Point mutations in a nanobody against a bacterial DUF2199 domain-containing protein

Target sequence: MTKASSQSGFLCATCGKYHDELPMEFGANAPAMLANVPEAERQDRCELTDDLCVIDEEFFFIRGCLELPVVDHDDPFIWGVWASLSKESFMRCHEIWQQAGREAQPPFFGWLSTSLPLYPDTLNLKTQVHTRRVGERPFIELEPTEHPLAIEQRSGITMGRVREIAGALLHL

Starting nanobody (VHH): QLQLVESGGGLVQAGGSLRLSCTASGSANVMGWFRQGPGKEREFVAVIIEDGGLIYYVDSVKGRFTISRDNAKNTLYLQMNSLKSEDTAVYYCAARSSIRSKDWYWGKGTRVTVSS

Predicted starting complex, target first:
Amino acid sequence: MTKASSQSGFLCATCGKYHDELPMEFGANAPAMLANVPEAERQDRCELTDDLCVIDEEFFFIRGCLELPVVDHDDPFIWGVWASLSKESFMRCHEIWQQAGREAQPPFFGWLSTSLPLYPDTLNLKTQVHTRRVGERPFIELEPTEHPLAIEQRSGITMGRVREIAGALLHL
Amino acid sequence: QLQLVESGGGLVQAGGSLRLSCTASGSANVMGWFRQGPGKEREFVAVIIEDGGLIYYVDSVKGRFTISRDNAKNTLYLQMNSLKSEDTAVYYCAARSSIRSKDWYWGKGTRVTVSS
């Protein structure tokens, strides 16, 4: 195929075909720790919703958006991730879940609880979890370290990098 | 060599549900579902990476299909709800040993037919 003019698509490195839609988001349905709980035990040990997870009444997680600015595109690239929180912070998130004005809440400290395979170890990277308006998932800000993911969040990425990510994950 | 065996296909009315299963002979870091409709190229449906971590769905199935895996059983699932005639296809389980591997291992497929 010789057509490469679409800004919304990508050329797949595995198959050589142009794909009309470039994925701008990949997300995890559960924190990484859930995979270590046998499925038969999950009903008894775990509570999981689209946005919250509790394991063994001891580990507390919230779903958020780790957004990377895309310097040559209008929309960010989004990693849908989970962050672990202290029990106190988790209970506060739950308390204000439907409360208008919650976006004024100072961020919660947390730890990244999603493994992202295109980076060095991402588990337990330190985060600030910023509450957004009711109906919006939190914004996940990484501590500004030299970890490549933290650098990408600070500096932004290009659509070229978005295409590399999509190609590597999908290998279509 | 990794071997993949699908099951759960069948005939279903539009609006109905089916659950597909795929049993693998060993573990793989990347597992997913592809499908090939009549007269169409094989297309991506959903992928799950690193033991239930990162998941991605093609837009046409978002909100209707759910991919999951049970690591203890080396089994991949696809729960398909609100089925449409456009979902009629042979569904293939696929796997890669790592994210860096270019080669997919393929099952033989299971046929799903959605009647109006």

The site on the DUF2199 domain-containing protein comprised a strand around F26 and G27, nearby W79, the T114 to P117 loop, and the C-terminal helix and tail, A168 to L172. Numbering is sequential along each chain and follows no antibody scheme. All structures and binding outcomes here were computed, with no experimental measurements behind them.

At the start, binder I55 formed a backbone hydrogen bond with target G27, flanked by the nonpolar contacts of binder L54 and Y56. Binder F34, F44, R96 and W104 met the target's C-terminal end, and binder E41 formed a salt bridge with target K17. Each mutation was made in the best design so far, called the reference, and compared with it.

1. R to E at position 100. Binder R100 had no lasting contact with the target. The mutation was predicted to boost binding greatly, and the variant became the reference. E100 only grazed target H171, while binder L54 gained contact with target A28 and binder D59 gained a backbone hydrogen bond to target E21. The contacts of E100 did not explain so large a gain; reversing the charge may have settled a binder loop that also carried R96 and K102.

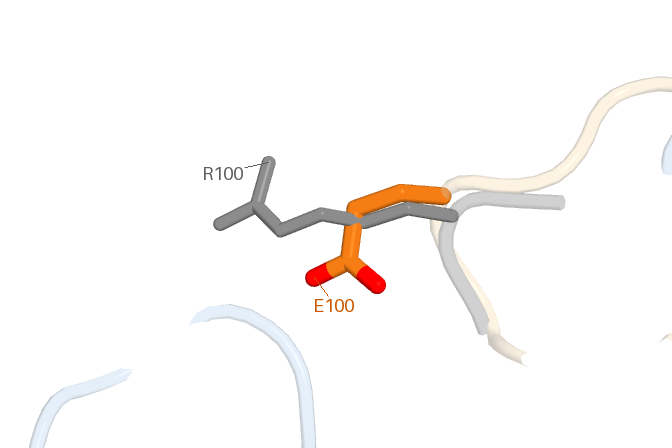
R to E at binder position 100, with the old side chain gray and the new one orange; target residues, blue in close-ups, are too distant to appear here. Throughout, dashed lines are the polar contacts of just the one model drawn; the text follows the consensus of the predictions, so the two can differ.

2. I to K at position 49. Binder I49 rested against target L169. Predicted affinity fell sharply, and I49 was kept. The variant could not be placed reliably on the target. A charged amine was probably a poor substitute for a compact hydrocarbon beside a leucine.

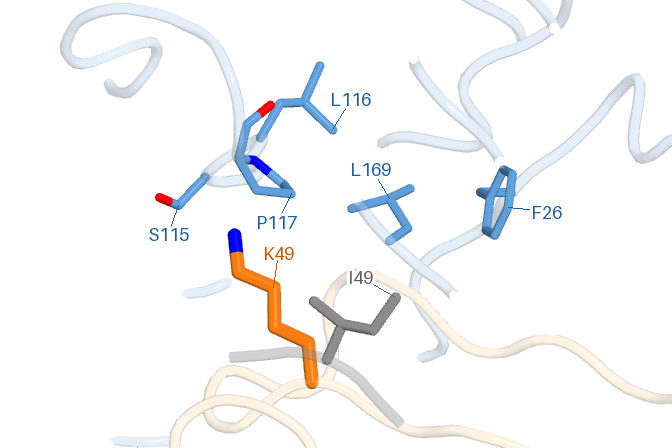
I to K at binder position 49, overlaid on the reference pose, with target F26, S115, L116, P117 and L169.

3. R to E at position 96. Binder R96 hydrogen-bonded to the backbone of target A168, L169 and L170 and lay against H171. The mutation was computed to be highly unfavorable and was dropped. No dependable complex emerged. The end of a helix exposes carbonyl oxygens, which arginine can donate hydrogen bonds to and a carboxylate would likely repel.

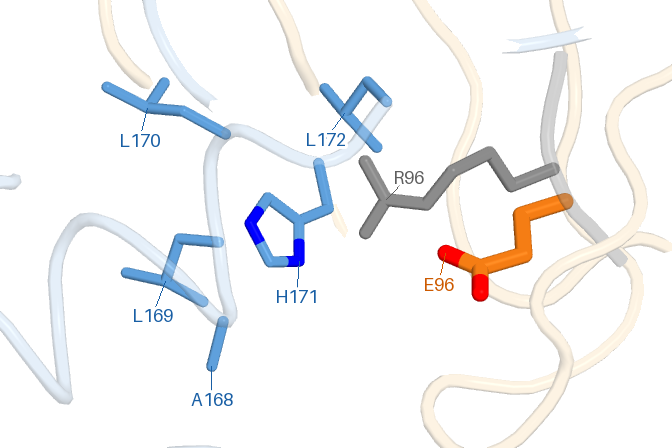
R to E at binder position 96, with target A168 through L172.

4. E to K at position 100. Binder E100 made only glancing contact with target H171. The variant underperformed in silico, so E100 stayed. K100 brushed H171 in the same way and binder R96 gained a hydrogen bond to it, but the contacts with target A28 and E21 acquired in trial 1 were lost. Together, the two trials suggested an indirect preference for negative over positive charge here.

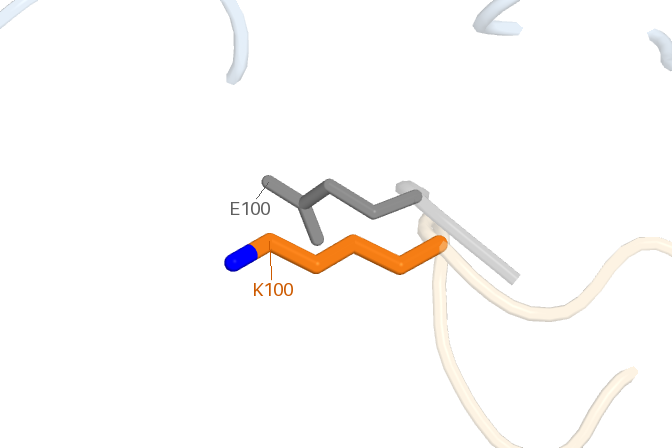
E to K at binder position 100, with no target residue near enough to draw.

5. S to N at position 101. Binder S101 lay just within reach of target H171. Predicted affinity was essentially unchanged, and the reference stood. N101 was equally peripheral. The hydrogen bond from binder D59 to target E21 disappeared, suggesting that this bond alone mattered little.

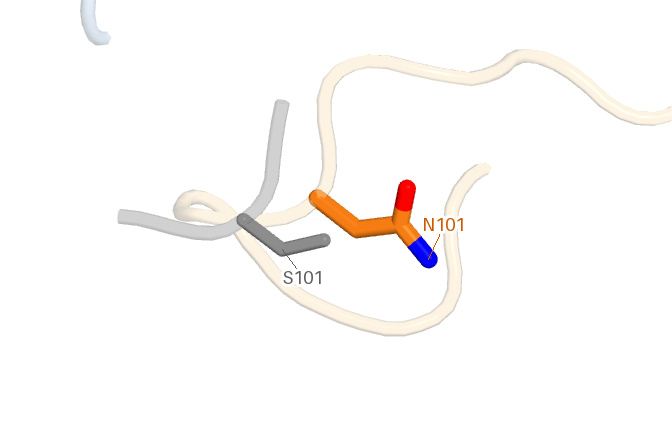
S to N at binder position 101, with no target residue near enough to draw.

6. G to T at position 52. Binder G52 lightly touched target A28 and S115. The mutation was predicted to weaken binding severely and was discarded. The modelled orientation was too uncertain to read contacts from. A branched side chain may have crowded the target loop or resisted a backbone shape that glycine adopts easily.

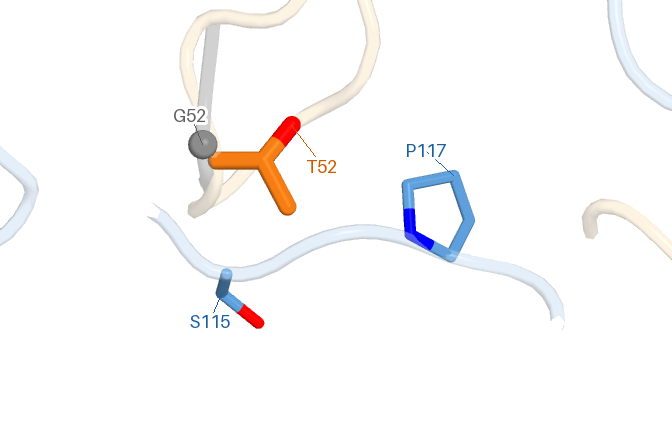
G to T at binder position 52, with target S115 and P117.

7. R to Q at position 96. Binder R96 capped the target helix at A168 to L170. Predicted affinity dropped steeply, and arginine was retained. No trustworthy binding geometry was found. Glutamine can donate hydrogen bonds, but it presumably lacked the reach and charge to serve the same carbonyls.

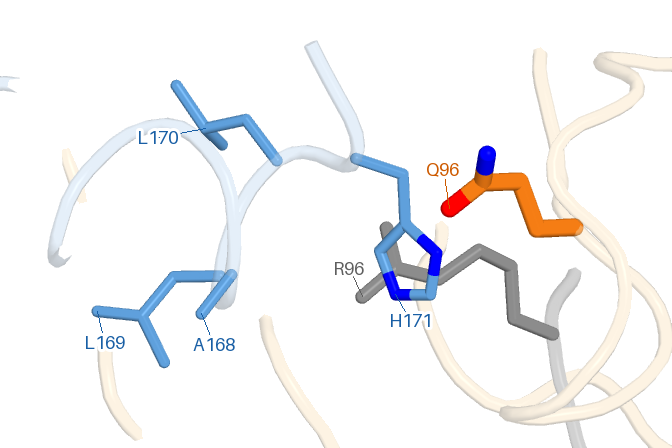
R to Q at binder position 96, with target A168 through H171.

8. L to F at position 54. Binder L54 nestled among target F26, G27, A28, W79, L116 and P117. The variant underperformed by a wide margin in silico and was set aside. Its position on the target was unresolved. Since phenylalanine is also hydrophobic, the likely problem was fitting a larger, rigid ring between the strand and the loop.

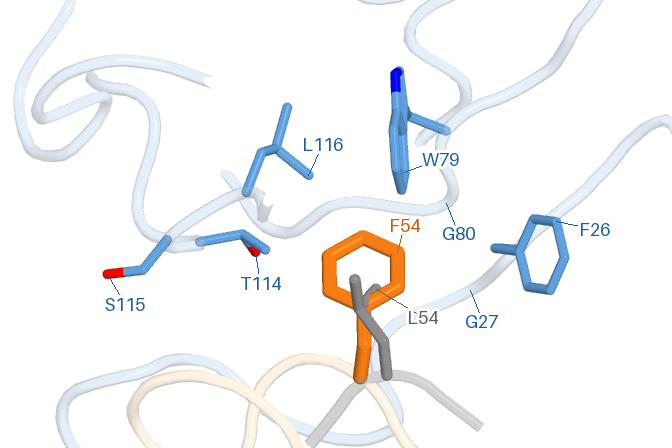
L to F at binder position 54, with target F26, G27, W79, G80 and T114 through L116.

9. I to L at position 49. Binder I49 made nonpolar contact with target L169. The mutation was predicted to diminish binding greatly, leaving the reference as it was. No reliable complex was obtained. Leucine matches isoleucine in size and greasiness, so this position appeared to depend on shape, perhaps the branch next to the backbone that both leucine and lysine lack.

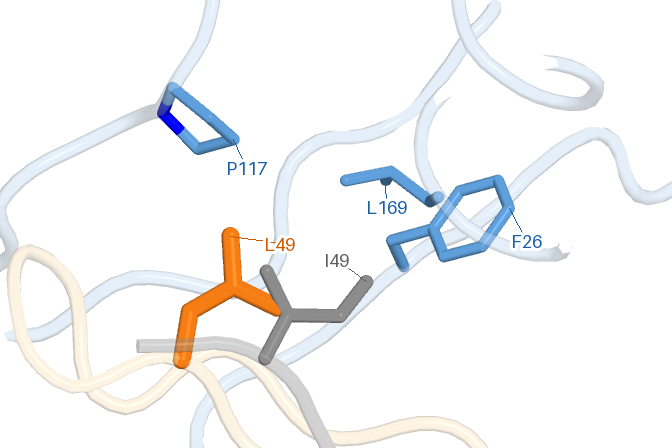
I to L at binder position 49, with target F26, P117 and L169.

10. D to F at position 51. Binder D51 had no consistent partner on the target. Predicted affinity fell, and the mutation was not kept. F51 merely skimmed target A35, and the bond from binder D59 to target E21 was lost. The ring probably remained exposed, with little burial to repay its bulk.

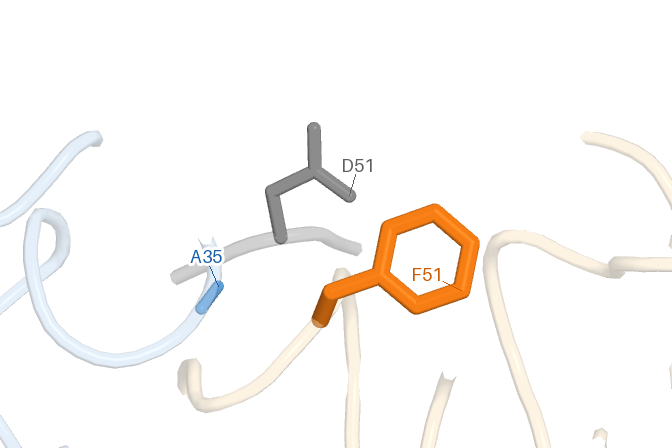
D to F at binder position 51, with target A35.

11. I to H at position 99. Binder I99 sat against target P117 and L169 and made a backbone hydrogen bond to H171. The mutation was computed to be strongly unfavorable, so I99 remained. The variant had no well-defined placement. A flat, polar imidazole likely suited the proline and leucine surface less well than an aliphatic group.

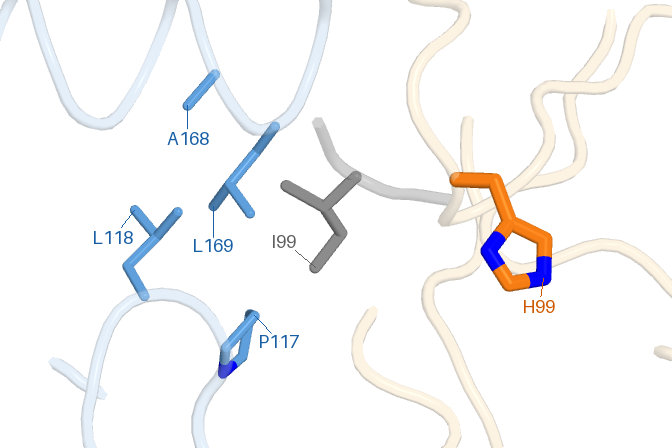
I to H at binder position 99, overlaid on the reference pose, with target P117, L118, A168 and L169.

12. R to L at position 96. Besides bonding to the target helix, binder R96 leaned on target H171. The variant underperformed badly in silico and was dropped. Its contacts could not be assigned with confidence. Leucine offers nonpolar surface but no side-chain donor, which would leave the helix carbonyls without their partner.

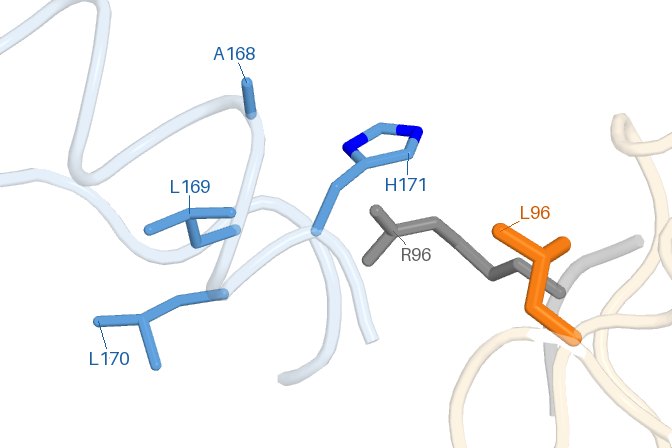
R to L at binder position 96, with target A168 through H171.

13. R to F at position 96. Binder R96 touched both the ring-bearing target residue H171 and the backbone just before it. A large fall in affinity was predicted, and the reference was unchanged. No convincing arrangement of the two chains resulted. An aromatic ring can stack with histidine, but that apparently could not replace the hydrogen bonds.

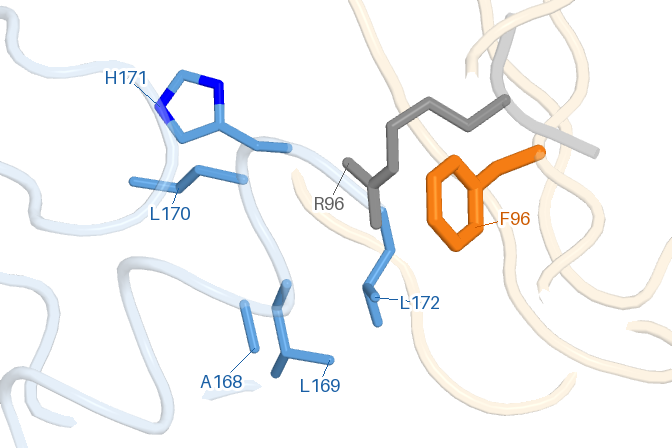
R to F at binder position 96, with target A168 through L172.

14. S to V at position 101. Binder S101 had marginal contact with target H171. The mutation was computed to be about neutral and was not carried forward. V101 also just grazed H171, while binder D51 picked up contact with target P117. With asparagine and valine both tolerated, position 101 seemed to contribute little to the interface.

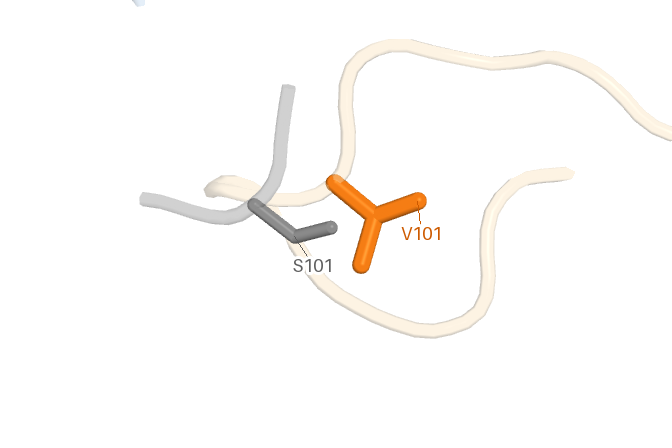
S to V at binder position 101, with no target residue near enough to draw.

15. R to K at position 96. Binder R96 donated hydrogen bonds to the target backbone at A168 to L170. The mutation was predicted to weaken binding greatly, and R96 stayed. The complex was too uncertain to interpret. Positive charge alone was evidently insufficient: like the other replacements, lysine lacks the broad guanidinium group that can bridge neighboring carbonyls.

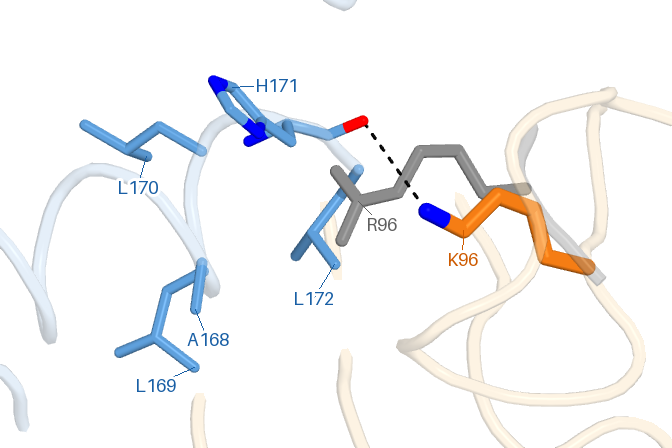
R to K at binder position 96, with target A168 through L172.

16. Y to E at position 56. Binder Y56 covered target P23, F26 and L170. Predicted affinity fell far below that of the reference, which was retained. No credible bound geometry was obtained. Glutamate probably left this hydrophobic patch uncovered while bringing negative charge near target E21 and E25.

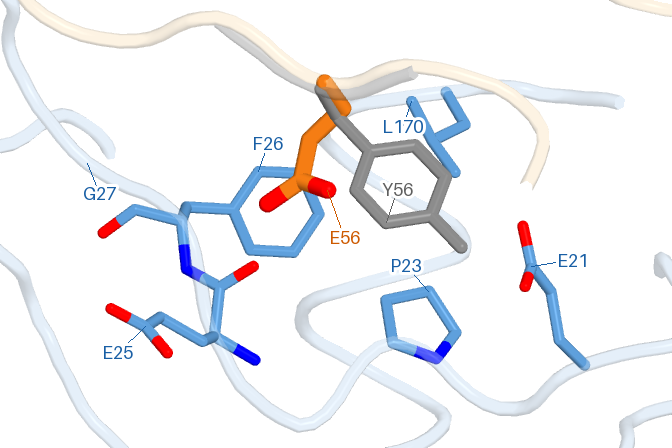
Y to E at binder position 56, overlaid on the reference pose, with target E21, P23, E25, F26, G27 and L170.

17. D to Q at position 51. Binder D51 made no persistent contact with the target. Predicted affinity rose, and this variant, still carrying E100, became the reference. Q51 lay along target S115, L116 and P117, hydrogen-bonding to S115 and the L116 backbone. Binder G52 also gained a backbone-to-backbone hydrogen bond with target S115. The longer, neutral amide likely suited this loop because it could donate hydrogen bonds, unlike the side chains of aspartate and phenylalanine.

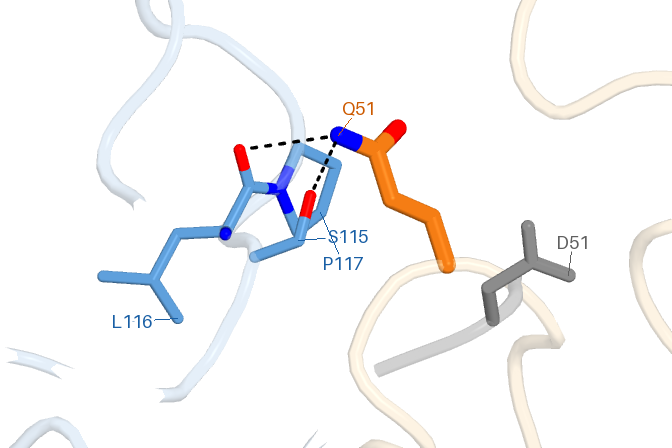
D to Q at binder position 51, with target S115, L116 and P117.

18. G to R at position 52. Binder G52 now paired its backbone with that of target S115. The mutation was predicted to diminish binding sharply and was discarded. The variant could not be positioned with any certainty. As with threonine, the likely cause was too little room for a side chain or a backbone shape that favored glycine.

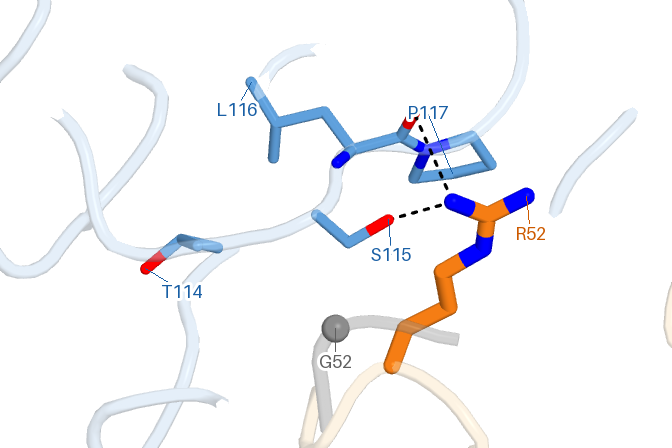
G to R at binder position 52, with target T114 through P117.

The best design came from trial 17 and combined R to E at position 100 with D to Q at position 51. It far outperformed the starting nanobody in silico, although its interface was predicted with only moderate confidence.

Final nanobody: QLQLVESGGGLVQAGGSLRLSCTASGSANVMGWFRQGPGKEREFVAVIIEQGGLIYYVDSVKGRFTISRDNAKNTLYLQMNSLKSEDTAVYYCAARSSIESKDWYWGKGTRVTVSS

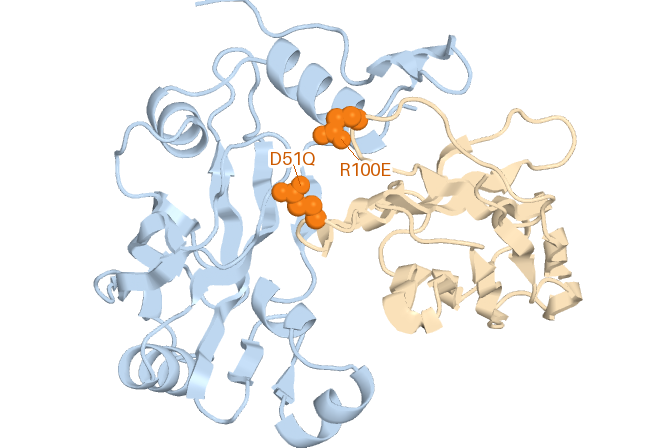
The whole final complex, with the target pale blue, the binder pale orange and the mutated side chains Q51 and E100 as orange spheres.

The predictions favored a binder that combined hydrogen bonds to the target backbone with closely fitted nonpolar side chains. At the end of the target helix they favored arginine at binder position 96, which in the final design bonded to the L169 backbone and lay against H171. The hydrophobic surface was best served by binder I49 on target L169, binder L54 between target F26, W79 and L116, binder Y56 over target P23, F26 and L170, and binder I99 on target P117. Along the target's S115 to P117 loop, the preference was for glutamine at binder position 51 followed by glycine at 52. Binder F34, E41, F44, V47, I55, D59 and W104 also made contacts but were never varied.

At the edge of the interface, glutamate was favored over basic residues at binder position 100, and position 101 tolerated both replacements tried. The predictions argued against replacing R96, even with lysine, adding a side chain at 52, placing phenylalanine at 51, or bringing polar or charged groups into the hydrophobic contacts. Even conservative swaps at 49 and 54 were computed to be costly, so shape appeared to matter there along with hydrophobicity.